The target is a cyclase, with this sequence: MDSPYHRYPSGRDIGDLDIDELVLPGVVVDARGLEPYDELGVEVVPSDRELTNRAVLFNFGWDEHWDTEQYRSYPYISDALIDRLIDENVGLVGVDTINVDDHRNPSRPAHSRLLDEEIFIVENLTGLDALHGESFRLFAVPIKASQTAAMPIRAFAELD

The starting binder is a 77-residue minibinder: GASDRSISEFIREYSGGRPAELVKPGGLRYIPFNYAMLPLSDEDEELSEEQEEEILAQMEEQDRLIMEFMEERARRR

Predicted complex (target, then binder):
């Protein structure tokens, strides 16, 4: 099943953009308490949790380190977790870290593998603590940007 | 040059780590996030000063559109 973001080409006219088309039901996964450079294993998500076509947001609690040196030594997701996200046909993966991949690993497995499956990645999220225990939809609203490797977006959650 | 940052570095600096305050119209509850990044490829690229200015203008316009969207959504509820 395709997510609303898998077909977002460069140069889409923002004036014609329907913000309701940029929304996914969300789930936040508690990944707090890790040490710098820790790898997040697949066990963080219960095996029976439904992730299909959802925005899966990993709350590392790392947004509190914004504008510090520690922000650069962020935890990242494991290959096994990437396997699970792909197998479940997740619509979007979100993190409150600078990058979903370990910057020390030039192969960038999460970017390469998730984007190959047309699963969107959102990085540099904040405020995920408030989402635990809530039913919500993630809005990830892109700007009109031309020919970039990444696009800035405004991300926010609407609580039910 | 002065604008040889990656787009990721530029957005982090622009956001300053601060969530944007969003108005909660009509009893709707929102958790505002900063500007985040949506990677379109597995490569990072550096921005020119012209690209940075264009991105800033688009981010301001996007905030205006989002505020209009939220106001409209609140009226329908």
């Amino acid at each position: 099943m395709d997510s609303p973001y898998h077909r977002y080409p460069s140069g889409r006219d923002i004036g014609d953009l329907d913000i309701d088309e940029l929304v996914l039901p969300g789930v936040v996964v508690d990944a707090r308490g890790l040490e710098p450079y820790d790898e997040l294993g697949v066990e963080v998500v219960p095996s029976d949790r439904e992730l299909t076509n959802r925005a899966v947001l990993f709350n590392f609690g790392w947004d509190e380190h914004w504008d510090t040196e520690q922000y650069r030594s962020y935890p990242y997701i494991s290959d096994a977790l990437i396997d699970r996200l792909i197998d479940e046909n997740v619509g979007l993966v979100g993190v409150d870290t600078i990058n979903v991949d370990d910057h020390r690993n030039p192969s960038r497995p999460a970017h390469s593998r998730l984007l190959d499956e047309e699963i969107f990645i959102v990085e540099n999220l904040t405020g995920l603590d408030a989402l635990h225990g809530e039913s919500f939809r993630l809005f990830a609203v892109p700007i009109k940007a031309s020919q970039t490797a990444a696009m800035p977006i405004r991300a926010f959650a609407e609580l039910d | 040059g002065a604008s040889d940052r990656s787009i990721s570095e530029f957005i982090r600096e622009y956001s300053g780590g601060r969530p944007a305050e969003l108005v909660k119209p009509g009893g709707l509850r929102y958790i505002p996030f900063n500007y985040a990044m949506l990677p379109l490829s597995d490569e990072d690229e550096e921005l020119s000063e012209e690209q940075e200015e264009e991105i800033l203008a688009q981010m301001e316009e996007q905030d205006r559109l989002i505020m209009e969207f939220m106001e409209e959504r609140a009226r329908r509820r």

All structures and binding effects described here are computed, and none has been measured.

## Mutant 1: M37V

Binder Met37, in strand 3, pairs its backbone with target Glu123 and rests against Ala150. M37V is predicted to be roughly binding-neutral, so the starting sequence remains the working design. Valine keeps the backbone hydrogen bond but loses the Ala150 contact, suggesting that strand pairing matters more here than side-chain reach.

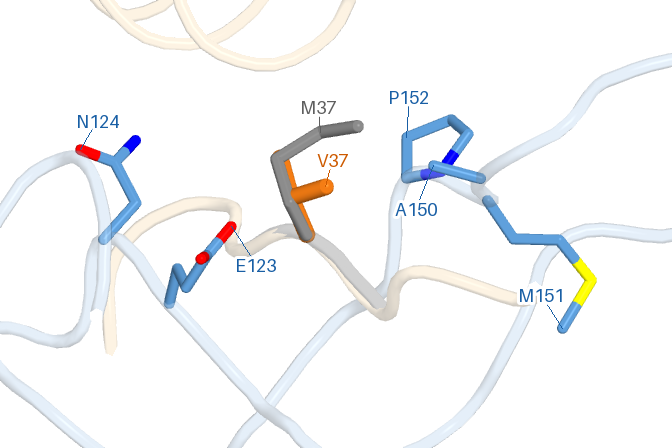
M37V near target Glu123 and Ala150, with the old side chain gray, the new one orange and target residues blue. Only one of the repeated predictions is pictured each time, with dashes for its possible hydrogen bonds; some don't hold up in repeat predictions, and the text doesn't count them.

## Mutant 2: Q62L

In helix 2, binder Gln62 lies against target Val141 and Ile143 and hydrogen-bonds to the Pro142 backbone. According to the prediction, the Q62L variant binds better than the working design, and it is carried forward. Leucine gives up the hydrogen bond and contacts target Val141 and Arg154. A nonpolar side chain probably suits this largely hydrophobic patch better than an amide, which is costly to strip of water.

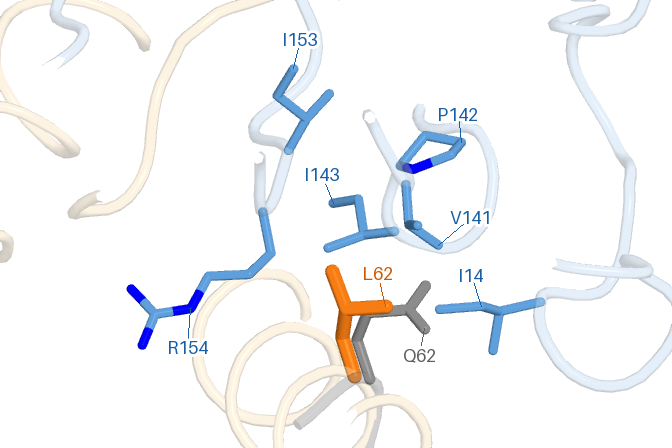
Q62L with target Val141, Pro142, Ile143 and Arg154.

## Mutant 3: F33L

Binder loop residue Phe33 sits among target Leu125, Leu128, Ala155 and Phe156, with backbone hydrogen bonds to Arg154 and Ala155. The computation places F33L about level with the working design, so Phe33 stays. Leucine retains much of the packing, reaches target Leu131 and pairs its backbone with Thr126 and Ala155. This hydrophobic site apparently does not require an aromatic ring.

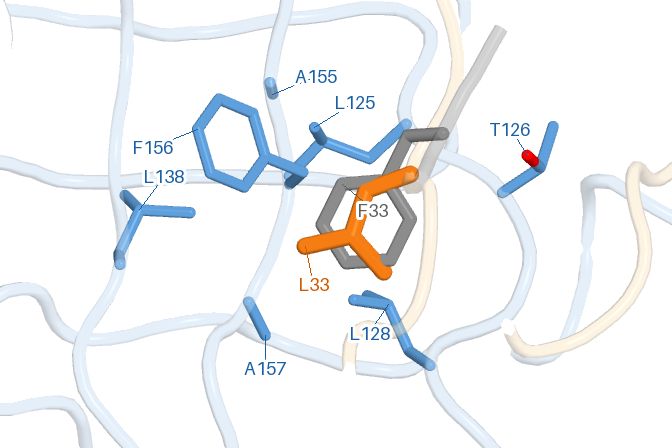
F33L among target Thr126, Leu128, Ala155 and Phe156.

## Mutant 4: P39V

Binder Pro39, in strand 3, contacts target His111, Ile121 and Glu123. The P39V variant's predicted binding underperforms the working design. Valine adds a backbone hydrogen bond to target Ile121 but leaves His111 and Glu123, while neighboring binder Leu40 comes off target Met151. The new bond seems not to repay the lost fit of the proline ring.

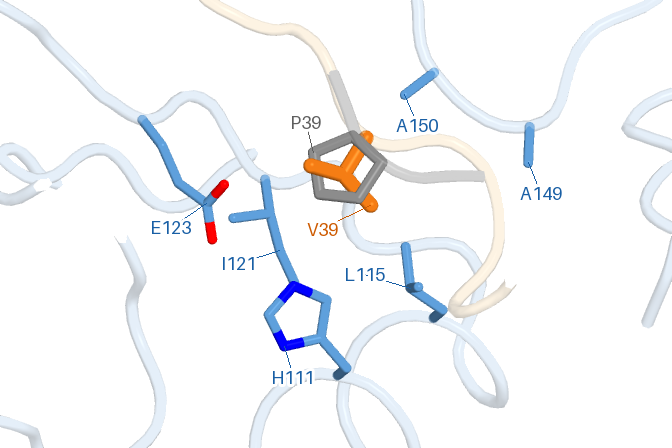
P39V beside target His111, Ile121 and Glu123.

## Mutant 5: N34P

Binder Asn34, in a loop, makes a backbone hydrogen bond to target Thr126. N34P is a predicted loss for binding. Proline only grazes target Thr126 and Arg154. It lacks an amide hydrogen and restricts the backbone, either of which could keep this loop from settling against the target.

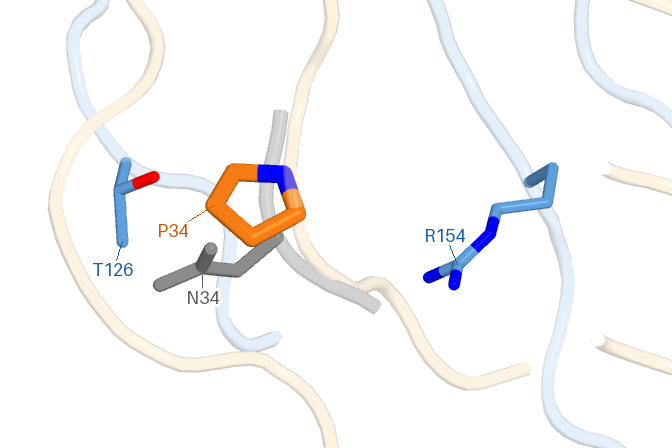
N34P next to target Thr126 and Arg154.

## Mutant 6: E43M

Binder loop residue Glu43 has only glancing contact with target Arg108 and Ala149. The E43M variant is predicted to bind worse than the working design. Methionine brushes target Ile98 and Asn99 instead, and binder Pro39 trades target His111 for Leu115. Removing a negative charge near Arg108 may contribute, but such faint contacts do not settle the cause.

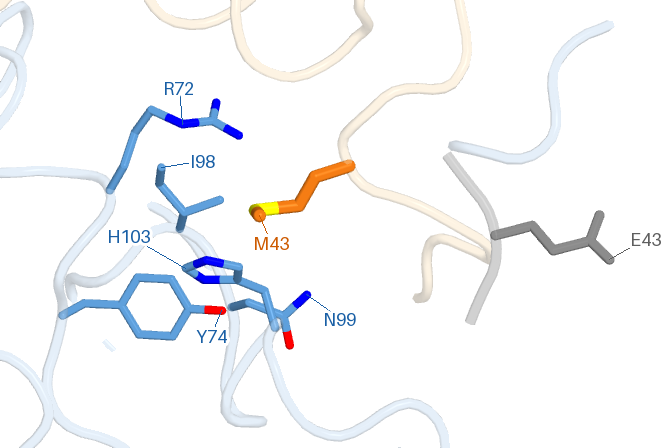
E43M near target Ile98 and Asn99, with the old binder overlaid on the new pose.

## Mutant 7: I7V

In helix 1, binder Ile7 touches target Thr148, Ala150 and Pro152. Modelling puts I7V below the working design. Valine, one carbon smaller, reaches only Thr148, so the extra length of isoleucine is probably needed to cover this patch.

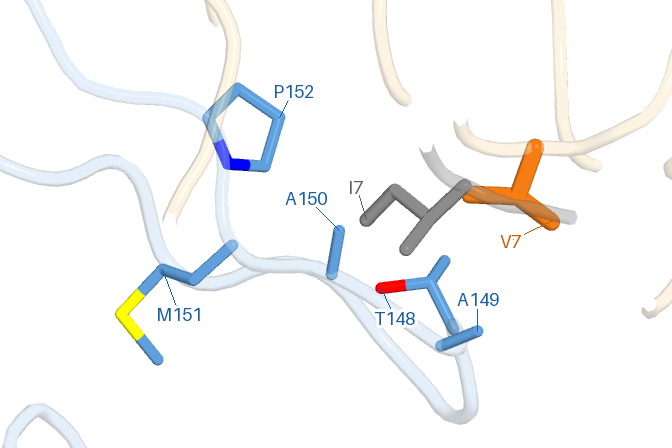
I7V with target Thr148, Ala150 and Pro152.

## Mutant 8: R73I

Binder Arg73, in helix 2, forms salt bridges with target Asp20 and Glu158, although it also lies near the like-charged Arg137. The R73I variant's predicted binding falls far short of the working design. The mutant complex cannot be placed reliably, so its contacts are unknown. Losing the charge that complements those acidic residues is the likely explanation.

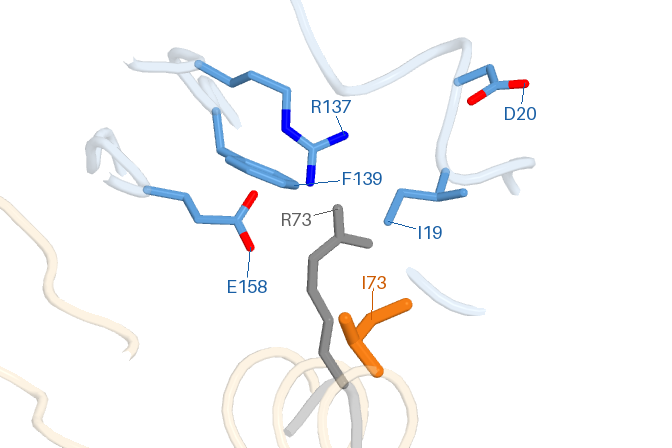
R73I with target Asp20, Arg137 and Glu158.

## Mutant 9: F33D

This mutation returns to binder Phe33, whose ring lies against target Leu125, Leu128, Ala155 and Phe156. F33D is computed to be a loss for binding. Aspartate makes only marginal contact with target Thr126 and Arg154, and the backbone hydrogen bonds disappear too. A short, charged side chain presumably prefers water to this hydrophobic site.

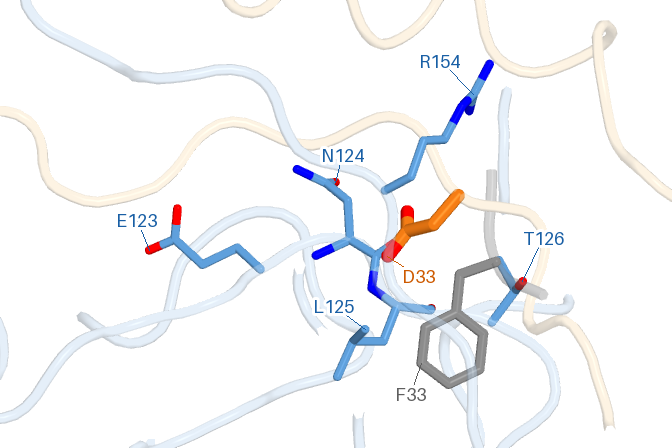
F33D near target Thr126 and Arg154, with the old binder overlaid on the new pose.

## Mutant 10: P32I

Binder Pro32, in strand 2, scarcely reaches target Arg154, Ala155 and Phe156. According to the prediction, the P32I variant binds far better than the working design, and the mutation joins Q62L. Isoleucine packs against target Arg154 and Phe156, and binder Phe33 picks up target Ala157. A beta-branched hydrophobe plausibly helps both by covering underused surface and by favoring strand geometry.

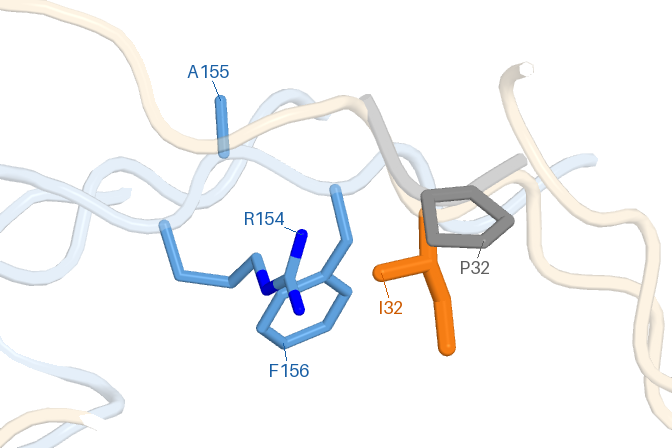
P32I beside target Arg154, Ala155 and Phe156.

## Mutant 11: F33Y

Binder Phe33 now contacts target Gly127, Leu128, Leu131, Ala155, Phe156 and Ala157. The computation places F33Y below the working design. Tyrosine exchanges Gly127, Leu131 and Ala157 for target Leu125 and Thr126, and loses the backbone hydrogen bond to Arg154. The added hydroxyl finds no hydrogen-bond partner on the target and may push the ring out of position.

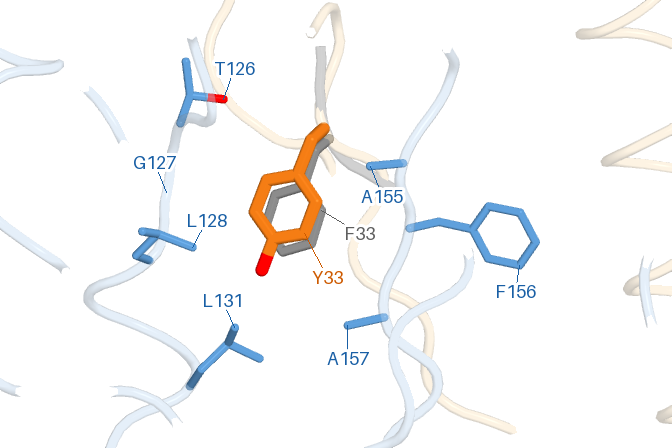
F33Y among target Thr126, Leu128, Leu131 and Phe156.

## Mutant 12: Y35W

Binder Tyr35, in the loop before strand 3, leans on target Ile153 and Arg154. The Y35W variant's predicted binding outperforms the working design, so it is kept alongside Q62L/P32I. Tryptophan holds those contacts and extends to target Ile143 and Pro152. Its broader ring likely covers nonpolar surface that tyrosine cannot reach.

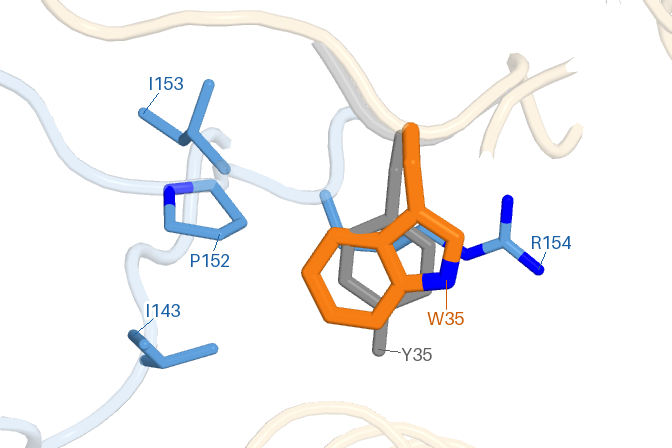
Y35W with target Ile143, Pro152, Ile153 and Arg154.

## Mutant 13: P19S

Binder loop residue Pro19 only skims target Thr126. P19S is predicted to be a large loss for binding. Serine touches Thr126 just as lightly, so direct contacts do not explain the drop. Binder Ala36 and Leu38 lose target Leu125 and Pro142, respectively, and one possibility is that proline's rigidity helps hold the binder in shape.

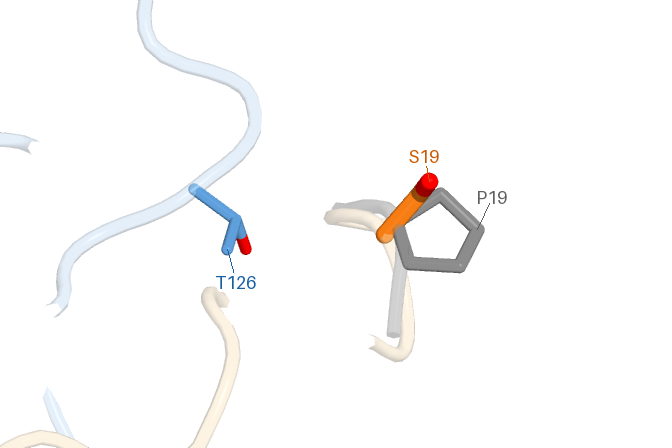
P19S next to target Thr126.

## Mutant 14: F33W

Binder Phe33 still occupies the site lined by target Leu128, Leu131 and Phe156. The F33W variant is expected to bind far worse than the working design. Yet tryptophan keeps the backbone bonds, adds contacts with target Leu125, Thr126 and Leu138, and hydrogen-bonds to the Thr126 backbone. The ring may simply be too bulky, since binder Arg12 comes off target Asn124 and binder Ala36 off target Leu125. More contacts need not mean a better fit.

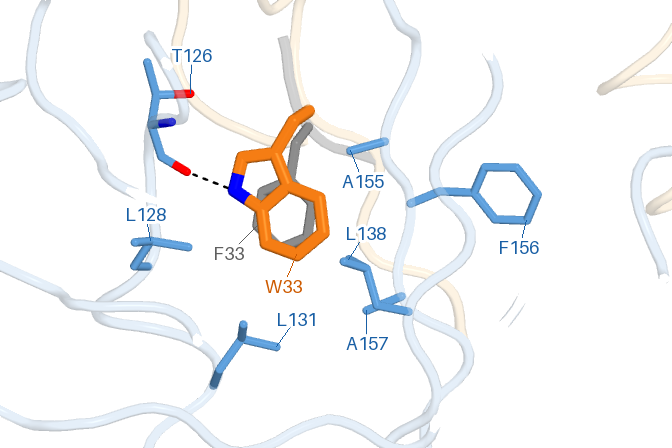
F33W among target Thr126, Leu128, Leu131 and Leu138.

## Mutant 15: I55A

In helix 2, binder Ile55 rests on target Ile143 and Pro152. Modelling puts I55A about level with the working design, which keeps Ile55. Alanine hardly reaches Ile143, so this packing appears dispensable, perhaps because binder Trp35 covers the same target residues.

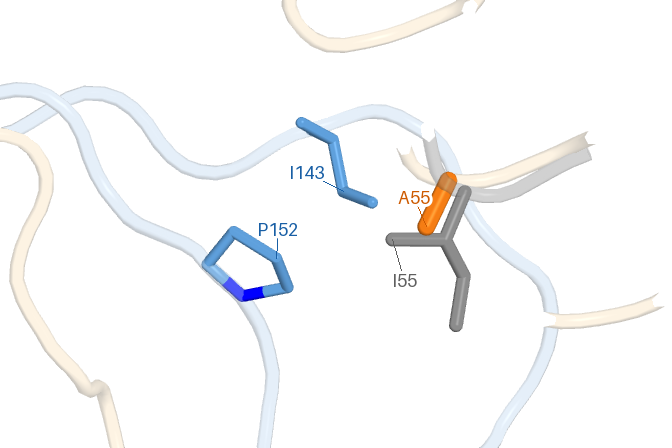
I55A beside target Ile143 and Pro152.

## Mutant 16: M37Q

Binder Met37 still pairs with the backbone of target Glu123 and touches Ala150. The M37Q variant's predicted binding roughly parallels the working design, and methionine stays. Glutamine keeps both interactions and adds a hydrogen bond to Glu123, which may only replace bonds to water. As with valine, the backbone seems to do the main work.

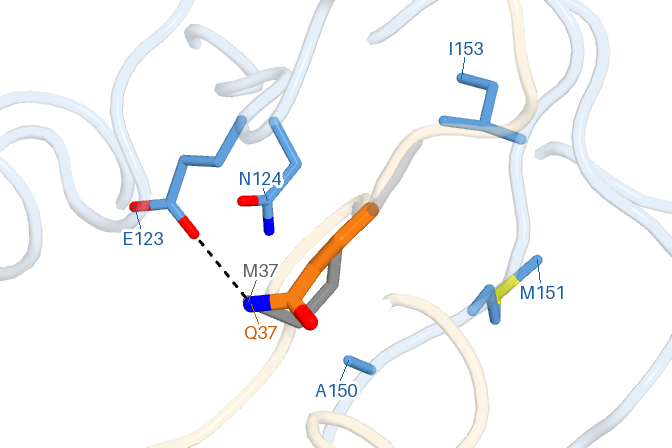
M37Q near target Glu123 and Ala150.

## What this target wants

The best design overall is P32I/Y35W/Q62L, which has a confidently modelled interface and is predicted to bind far better than the start. Its sequence is: GASDRSISEFIREYSGGRPAELVKPGGLRYIIFNWAMLPLSDEDEELSEEQEEEILAQMEELDRLIMEFMEERARRR

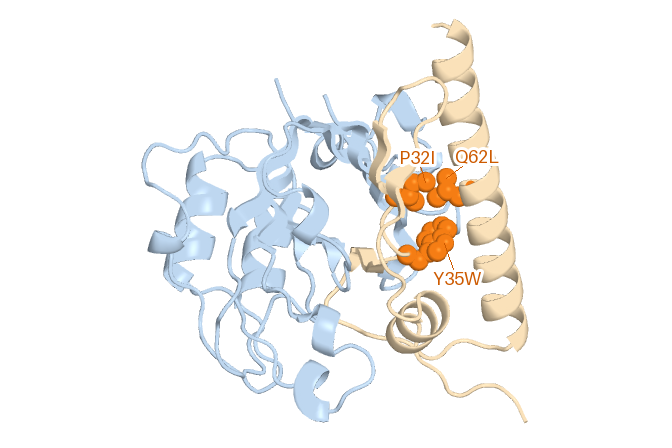
The whole final complex, with the target pale blue, the binder pale orange and the P32I/Y35W/Q62L side chains as orange spheres.

The predictions favor a binder whose residues 29 to 41 make backbone hydrogen bonds along the target, chiefly between target Ala149 and Leu159, with well-fitted hydrophobic side chains around that pairing. Binder position 32 does better with isoleucine against target Phe156, position 35 with tryptophan spanning target Ile143 and Pro152 through Arg154, and position 62 with leucine beside target Val141. Binder position 33 calls for a medium-sized hydrophobe, phenylalanine or leucine, while an acid, an added hydroxyl or a larger ring is disfavored.

They also favor keeping binder Arg73 opposite target Glu158 and Asp20, the full length of binder Ile7, and the hydrogen bonding of binder Asn34 to target Thr126. Binder positions 37 and 55 tolerate the substitutions tried. Proline has to be judged site by site: it is preferred at binder positions 19 and 39 and best avoided at 32 and 34. Avoid assuming that a lightly contacting residue is free to change, because replacing binder Pro19 or Glu43 weakens predicted binding.